User: How can an antibody grip a surface made mostly of beta strands, where charged, polar and greasy groups lie side by side? The target is the Calx-beta domain of extracellular matrix protein 3 from Lytechinus variegatus.

Target sequence: TVVTVHDVGDAPIIKFPETKFSIDEPTDLDSVVTVSIPVIRMGDNTQTSIVRVFTKDGSARSGIDYNPLSQVLEFGFNVTERVVEIEILPDEDRNEMREAFTLHIT

Starting antibody Fv: VH: EVQLVESGGGVVQPGRSLRLSCAASGFTFSDYDMHWVRQAPGRGLEWVAVIWYDGSRKHYVDSVKGRFTISRDNSKNTLYLQMNSLRAEDTAVYFCASDDQERPVYFDYWGQGTLVTVSS VL: DIQMTQSPSSLSASVGDRVTITCRASQSVDLNLNWYQQKPGKAPNLLIFAVKYLYSGVPSRFSGSGSGTEFTLTISSLQPEDFAAYYCLQLLNYRATFGQGTRLEIK

The predicted pose of the binder on its target:
């Protein structure tokens, strides 16, 4: 039996295409790695959508391990993708464990 | 009705301390990042500090780092600014302002301001 | 640090005039630029967010444009109640910077 779910093109869905991104920390103390994370819009793309994208600390801490992000993204007529950039800071401390932070859309 | 009400302003001598409070009502305080913005008499607006909705991170303008501490008590719906080692250039009306994490990035609500005067 | 340079610092104009205020950022703030109006003795009021979107209740004579590093607030037909100070604000990555402000005086 096939169940078909009908989406009538209500509000668009704005999301990250993947739930996890892995990034190597810079090895050079004066190096900052910029990571580009796509944000995609699905569904009705004929209207303007405005969202806020922002980071929350986990074991990685803003200002120490990465620079925090909080910005507006606009998806205009037929725009389906935007990119946010996150700066990963070099690790001057001896921290051998992987550190993580999360990205959020509202 | 949303309200932000600042208090704790006054006249103090340089080098002294003062603690400002901002009492919030009419919205879910713990959903908002909170900011302090000041305005010296006859001058423009200057952002001072932010505290995240859960109190986990804070940021400050360079001129107040090490002297001012922003904090919040979500159980009391209150934002604080502890101002130590006050200087004449800290003289200003201090506003609290809210930033709804679920809306485009702007200040939603503002208090009426409280005057801090630092003079000999 | 992102610097916001606002011009002019002050401006006199007549009712019905078209007024333009400019704000320049020292580095790109993308669309993270807001405009505020402040009347004497009052807290600022939001006019425009994300460069060009009118906040609820703001008259349509206000408009915004620009992107990246250069932004403009326009009042298409100045009214007597528009006497105020105007500020741009960037609020990118939890740090905020206001322009130094523009005092608009109505003749």
């Amino acid at each position: 039996t096939v169940v078909t779910v009908h989406d009538v093109g209500d509000a668009p869905i704005i999301k990250f295409p993947e739930t996890k991104f892995s990034i190597d920390e810079p090895t050079d103390l004066d190096s900052v790695v910029t990571v580009s994370i796509p944000v995609i819009r699905m569904g009705d793309n004929t209207q303007t959508s405005i969202v806020r994208v922002f980071t929350k600390d986990g074991s990685a801490r803003s200002g120490i391990d990465y620079n925090p992000l909080s910005q507006v993204l606009e998806f205009g007529f037929n725009v389906t993708e935007r990119v946010v950039e996150i700066e990963i800071l070099p690790d001057e401390d001896r921290n051998e464990m992987r550190e993580a932070f999360t990205l959020h859309i509202t | 009705e949303v309200q932000l009400v600042e208090s704790g302003g006054g006249v103090v001598q340089p080098g002294r301390s003062l603690r400002l409070s901002c009492a919030a009502s009419g919205f879910t305080f713990s959903d908002y990042d909170m900011h302090w913005v000041r305005q010296a008499p006859g001058r423009g607006l200057e952002w001072v500090a932010v505290i995240w909705y859960d109190g986990s991170r804070k940021h400050y303008v360079d001129s107040v780092k090490g002297r001012f501490t922003i904090s919040r008590d979500n159980s009391k719906n209150t934002l604080y600014l502890q101002m130590n080692s006050l200087r004449a250039e800290d003289t200003a009306v201090y506003f609290c302002a809210s930033d709804d994490q679920e809306r485009p990035v702007y200040f939603d609500y503002w208090g009426q301001g409280t005057l801090v005067t630092v003079s000999s | 640090d992102i610097q916001m340079t606002q011009s002019p610092s002050s401006l006199s104009a007549s009712v019905g005039d078209r007024v333009t205020i400019t704000c320049r950022a020292s580095q790109s703030v993308d669309l993270n630029l807001n405009w505020y109006q402040q009347k004497p003795g009052k807290a600022p009021n939001l006019l425009i967010f994300a460069v060009k979107y009118l906040y609820s209740g703001v008259p349509s004579r206000f408009s915004g444009s620009g992107s990246g590093t250069e932004f403009t607030l326009t009042i298409s037909s100045l009214q007597p109640e528009d006497f105020a100070a105007y500020y741009c604000l960037q609020l990118l990555n939890y740090r905020a910077t206001f322009g130094q402000g523009t005092r608009l005086e109505i003749k």

Expert: It has to cover nonpolar surface while replacing the water that polar groups lose on burial. All structures and binding effects here are computed, not measured in a laboratory. HC and LC mark the antibody's heavy and light chains, numbered sequentially along each. Every candidate is compared with the reference, the best design so far. Initially that is the starting Fv, which has no reliably modelled position on the target.

User: What does HC P104L do in CDR-H3?

Expert: Predicted binding is essentially unchanged, so the substitution is dropped. Leucine frees the backbone from proline's ring and offers a larger hydrophobic side chain, but neither version docks convincingly, leaving no contacts to compare.

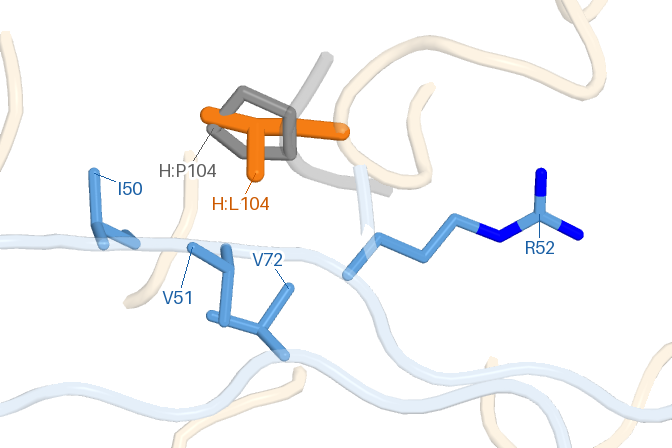
HC P104L, with the old side chain gray, the new one orange, and target Ile50, Val51, Arg52 and Val72 blue. In every panel, a dashed line is a polar contact in that particular model; the text goes by what most predictions agree on, which may be fewer bonds.

User: And HC D33Y + HC R57L, in CDR-H1 and CDR-H2?

Expert: The calculation has no real preference, and the starting Fv remains the reference. HC Tyr33 only grazes target Arg52 and Phe54, while HC Leu57 rests against target Pro68. Trading these charges for more hydrophobic groups yields some modelled contact but no evident advantage.

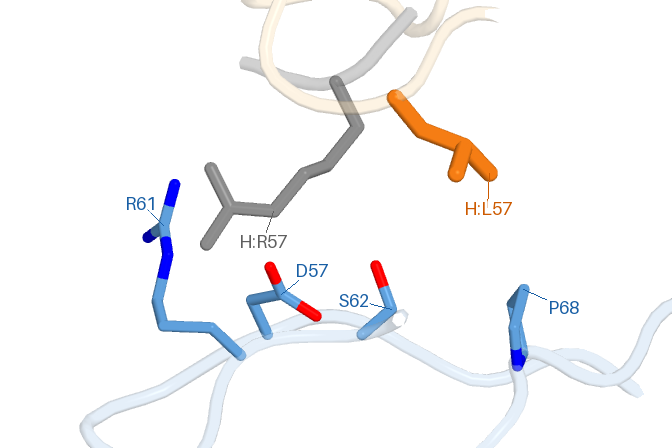
HC R57L with target Asp57, Arg61, Ser62 and Pro68.

User: How about HC Y53W + LC K52D + LC Y53W, in the second CDR of each chain?

Expert: This candidate is predicted to impair binding and is discarded. It enlarges both aromatic side chains and reverses a charge. With no dependable pose before or after, contacts cannot explain the loss or single out a substitution.

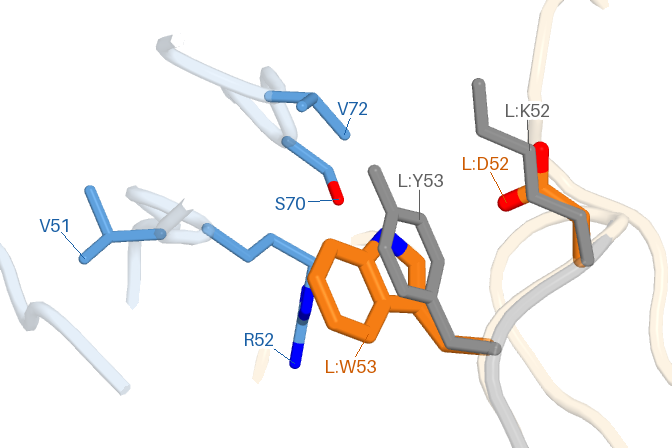
LC Y53W + LC K52D, with the old binder laid onto the new pose, beside target Val51, Arg52, Ser70 and Val72.

User: What happens with HC R57N?

Expert: It is favored by the calculation and becomes the reference. Where the arginine version has no settled placement, HC Asn57 hydrogen-bonds to target Asp57 and Ser62. A short, neutral amide can both donate and accept hydrogen bonds, and plausibly fits this polar spot better than a long arginine.

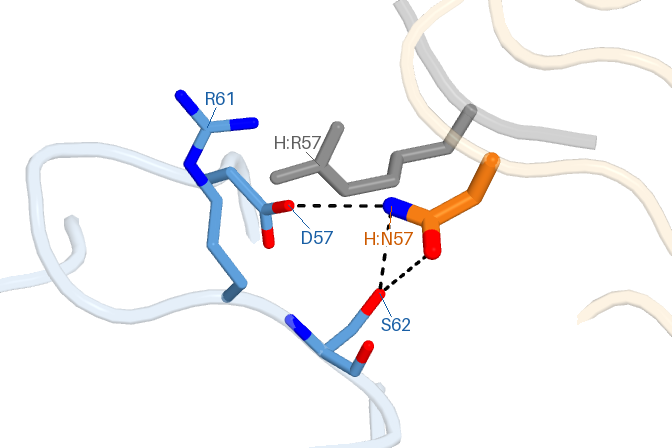
HC R57N with target Asp57, Arg61 and Ser62.

User: And HC N57S at the same position?

Expert: The prediction is about level, so asparagine stays. HC Ser57 keeps the hydrogen bond to target Ser62 but loses the one to target Asp57. This suggests that a small polar side chain is enough here and that the second partner is dispensable.

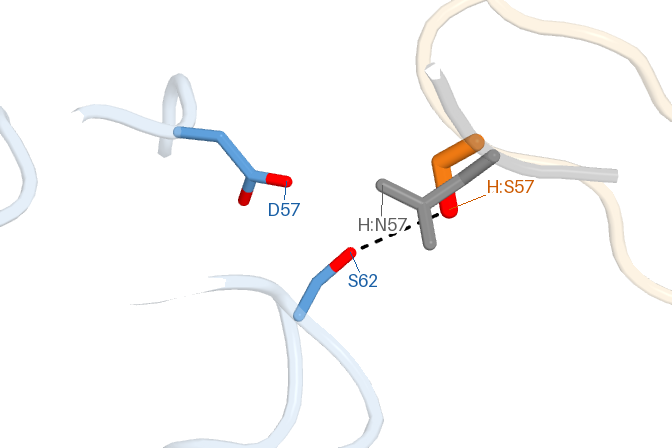
HC N57S with target Asp57 and Ser62.

User: What about LC L31F + LC N32L + LC L91F, across CDR-L1 and CDR-L3?

Expert: The calculation strongly disfavors it, and the reference stands. Beforehand, LC Leu31 lies against target Glu74, LC Leu91 brushes target Ser70, and LC Asn32 contacts target Gln71 while hydrogen-bonding to the backbone of target Val72. Afterward the antibody has no reliable placement. Leucine's side chain cannot make that hydrogen bond, and the phenylalanines may crowd the strand, but these possible causes cannot be separated.

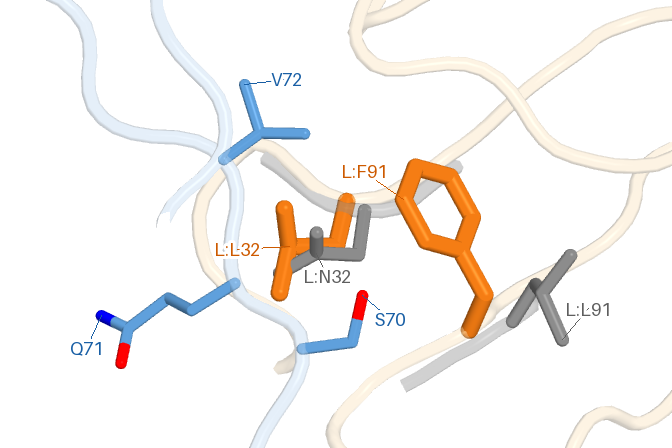
LC N32L + LC L91F with target Ser70, Gln71 and Val72.

User: How does HC S56R fare in CDR-H2?

Expert: It makes little difference to predicted binding and is not kept. HC Ser56 just reaches target Asp57, and the arginine finds no lasting partner. A nearby acid does not guarantee a salt bridge for a flexible side chain.

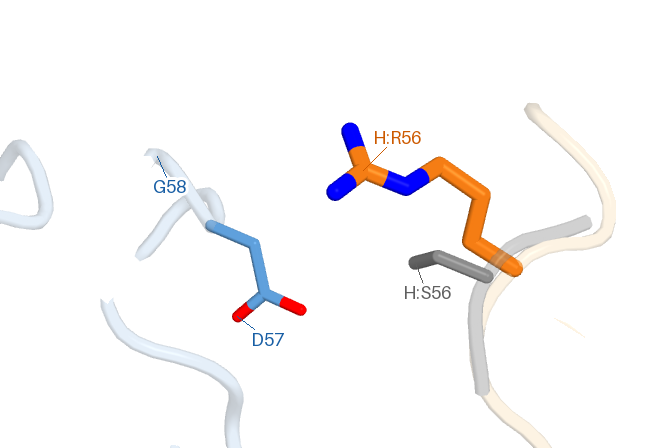
HC S56R with target Asp57 and Gly58.

User: What comes of HC Y53D + LC Y94F, in CDR-H2 and CDR-L3?

Expert: The pair is predicted to improve binding, and both enter the reference. HC Tyr53 leans on target Lys56, whereas HC Asp53 forms a salt bridge with it. That lysine also gains packing from HC Trp52 and a hydrogen bond from HC Gln101.

LC Phe94 gives up tyrosine's hydrogen bond to the backbone of target Thr55, but keeps contact with target Pro68 and Ser70 and adds Leu69. Charge pairing, closer nonpolar packing or both could account for the gain.

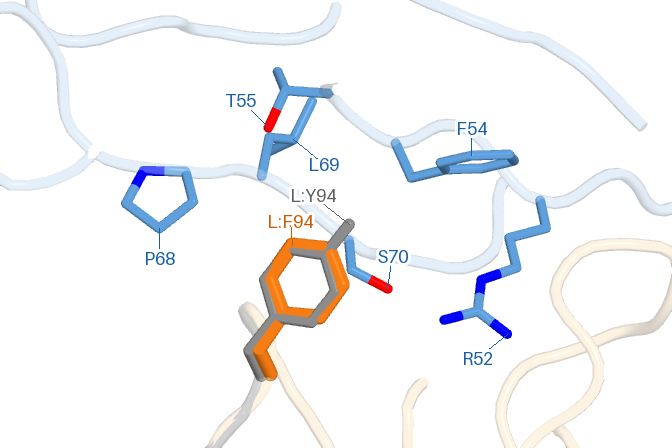
LC Y94F with target residues including Thr55, Pro68, Leu69 and Ser70.

User: What does HC D33N do in CDR-H1?

Expert: The calculation favors it, so it is carried forward. Aspartate and asparagine both only skim target Arg52, and the contacts of HC Trp52 and HC Gln101 with target Lys56 disappear, so the contacts do not explain the gain. Possibly a neutral amide is cheaper to shield from water than a poorly paired charge.

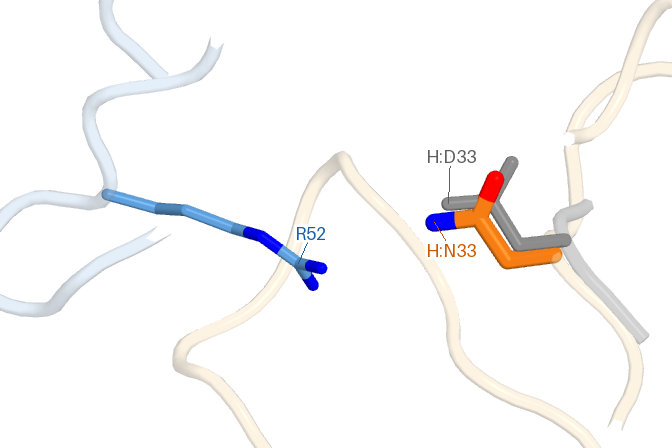
HC D33N with target Arg52.

User: And HC V105D in CDR-H3?

Expert: Predicted binding holds steady, and the reference keeps valine. HC Val105 packs against target Arg52, Gln71 and Val72. Aspartate instead packs against target Arg52 and Ser70, forms a salt bridge with that arginine, and hydrogen-bonds to the serine and the backbone of target Gln71. The cost of stripping water from a carboxylate may cancel what those bonds provide.

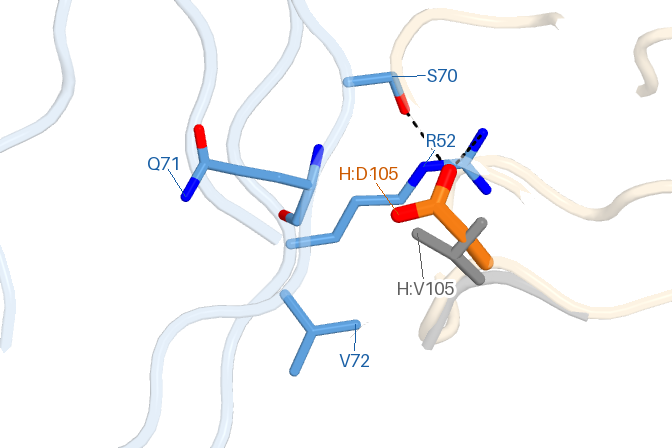
HC V105D with target Arg52, Ser70, Gln71 and Val72.

User: What about LC N93R in CDR-L3?

Expert: It is predicted to impair binding severely and is rejected. LC Asn93 sits against target Pro68 and Leu69, and holds the backbone of target Ser70 through both its own backbone and its side chain. Arginine keeps the backbone pairing and the Pro68 contact, adding a hydrogen bond to that proline's backbone, but loses Leu69 and the side-chain bond to Ser70.

Elsewhere, HC Val105 leaves target Gln71, while HC Trp52 gains contact with target Thr55 and Lys56. The likely lesson is that the short amide matches this stretch of backbone in a way arginine cannot.

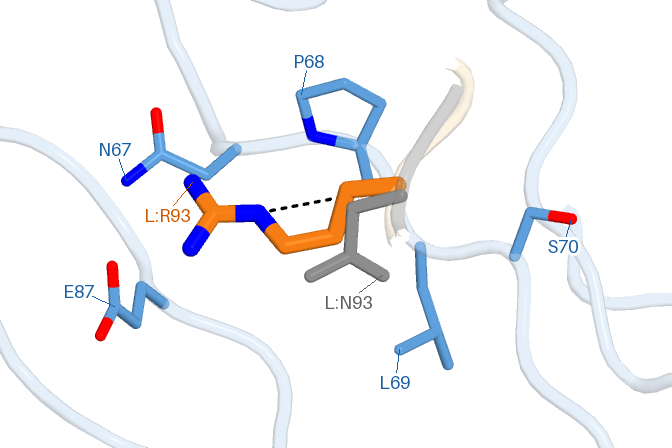
LC N93R with target Asn67, Pro68, Leu69, Ser70 and Glu87.

User: How does LC D30E in CDR-L1 compare?

Expert: It comes out roughly even in the calculation, so aspartate remains. LC Asp30 forms a salt bridge with target Arg82, while the longer glutamate hydrogen-bonds to target Gln71. The salt bridge appears replaceable.

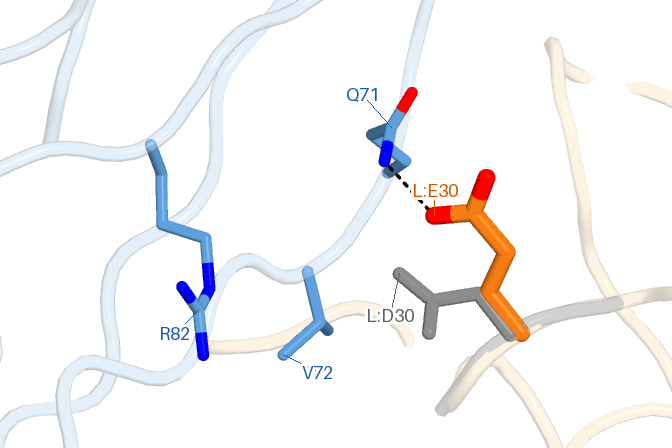
LC D30E with target Gln71, Val72 and Arg82.

User: What of HC D53T + HC D100P + LC L31K, in CDR-H2, CDR-H3 and CDR-L1?

Expert: This candidate is heavily disfavored by the calculation, and none of it is kept. HC Thr53 loses the salt bridge to target Lys56 and finds no stable replacement. HC Pro100 preserves a backbone hydrogen bond to target Arg52, though it removes a charge and restricts the loop. LC Lys31 turns leucine's packing against target Glu74 into a salt bridge, and LC Asn32 gains packing with target Val72. Losing the acid beside target Lys56 is a plausible cause, but any of the substitutions could contribute.

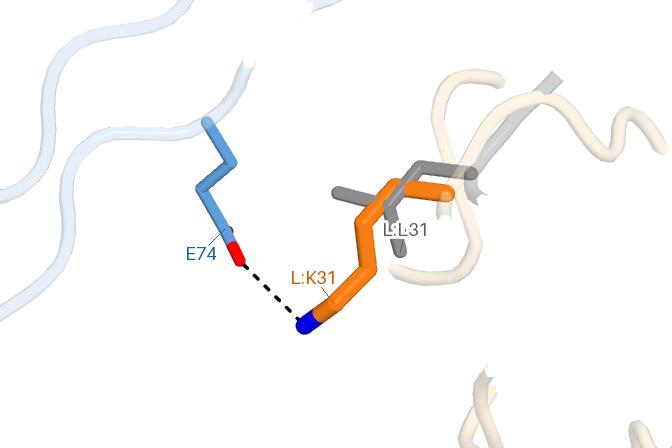
LC L31K with target Glu74.

User: And HC R103G + HC P104L + HC V105D, all in CDR-H3?

Expert: Together they are predicted to improve binding and give a new reference. HC Arg103 only grazes target Arg52, and glycine makes similarly faint contact there and at target Thr106. HC Pro104 skims target Arg52 and Val72, whereas leucine settles onto target Ile50, Val51 and Arg52. HC Asp105 again trades valine's contacts for a salt bridge to target Arg52 and hydrogen bonds to target Ser70 and the Gln71 backbone.

The surroundings shift too. Target Arg52 loses its salt bridge with HC Asp99 and its bond to the HC Asp100 backbone. It bonds instead to the backbone and side chain of HC Gln101, which releases target Thr106. HC Asp54 gains a salt bridge to target Lys56.

HC V105D alone is neutral in the predictions, as is HC P104L in the starting Fv, so the substitutions may cooperate. Perhaps glycine's flexibility lets its neighbors seat together, but no candidate isolates that effect.

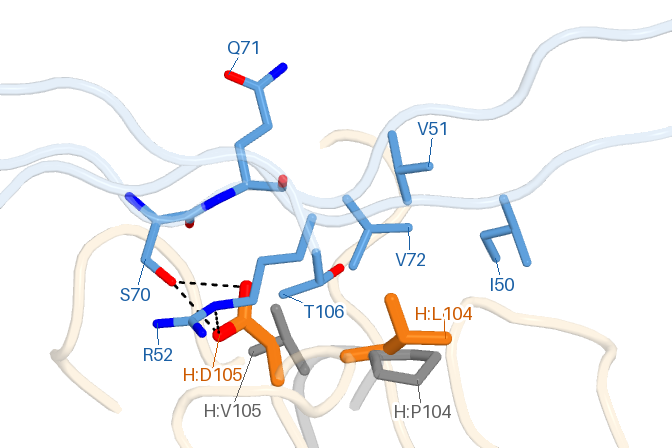
HC P104L + HC V105D with target residues including Ile50, Val51, Arg52, Ser70 and Gln71.

User: What does LC D30S do?

Expert: The calculation finds no appreciable change, so the reference is retained. In this reference LC Asp30 hydrogen-bonds to target Gln71, and serine does likewise while also packing against it. Taken with the glutamate result, this suggests the position tolerates different polar side chains and needs no charge.

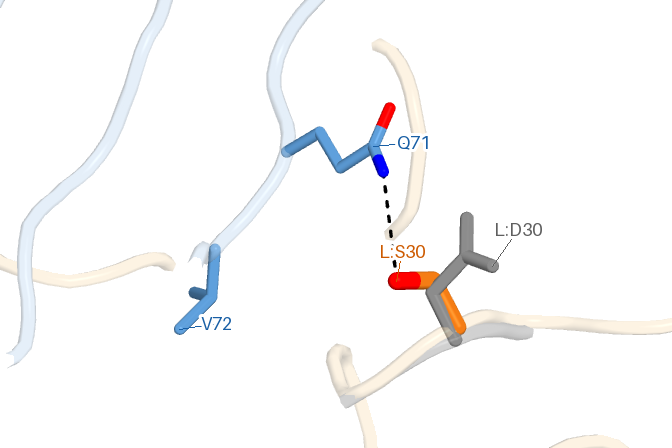
LC D30S with target Gln71 and Val72.

User: Which design is best overall?

Expert: It carries HC D33N + HC Y53D + HC R57N + HC R103G + HC P104L + HC V105D + LC Y94F. It is predicted to bind far better than the starting Fv, with a confidently modelled interface.

Final sequences: VH: EVQLVESGGGVVQPGRSLRLSCAASGFTFSDYNMHWVRQAPGRGLEWVAVIWDDGSNKHYVDSVKGRFTISRDNSKNTLYLQMNSLRAEDTAVYFCASDDQEGLDYFDYWGQGTLVTVSS VL: DIQMTQSPSSLSASVGDRVTITCRASQSVDLNLNWYQQKPGKAPNLLIFAVKYLYSGVPSRFSGSGSGTEFTLTISSLQPEDFAAYYCLQLLNFRATFGQGTRLEIK

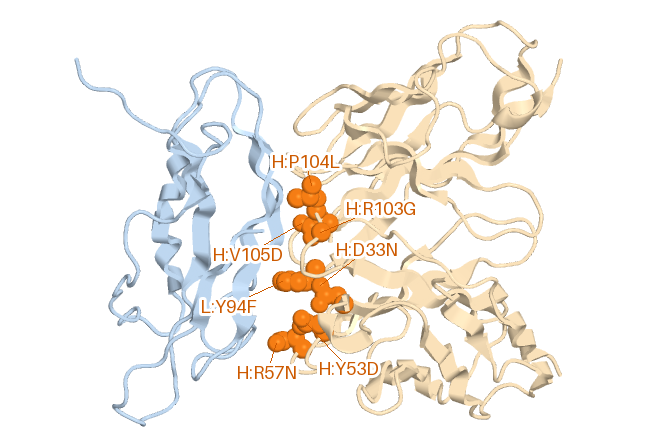
The whole final complex, with the target pale blue, the binder pale orange, and side chains that differ from the start as orange spheres.

User: So what does this target want from a binder?

Expert: The predictions favor acids facing its basic residues: HC Asp53 and HC Asp54 at target Lys56, and HC Asp105 at target Arg52. The last is favored only in combination, in a loop with HC Gly103 and a hydrophobic HC Leu104 over target Ile50 and Val51. They also favor a small polar residue at HC 57, reaching target Ser62, and asparagine over aspartate at HC 33.

Along target Pro68 to Glu74, the favored design uses the short amides of LC Asn32 and LC Asn93 to bond with the backbone. LC Leu31, LC Leu92 and LC Phe94 supply packing, and LC Lys52 and LC Tyr53 engage target Glu74.

The predictions argue against arginine at LC 93 and, less specifically, against combined changes that put bulky or greasy groups around LC 32, enlarge both position 53 aromatics while reversing the LC 52 charge, or remove the heavy-chain acids at 53 and 100 while making LC 31 basic. They give no reason to add a salt bridge for its own sake, since its benefit appears to depend on how the surrounding loop fits.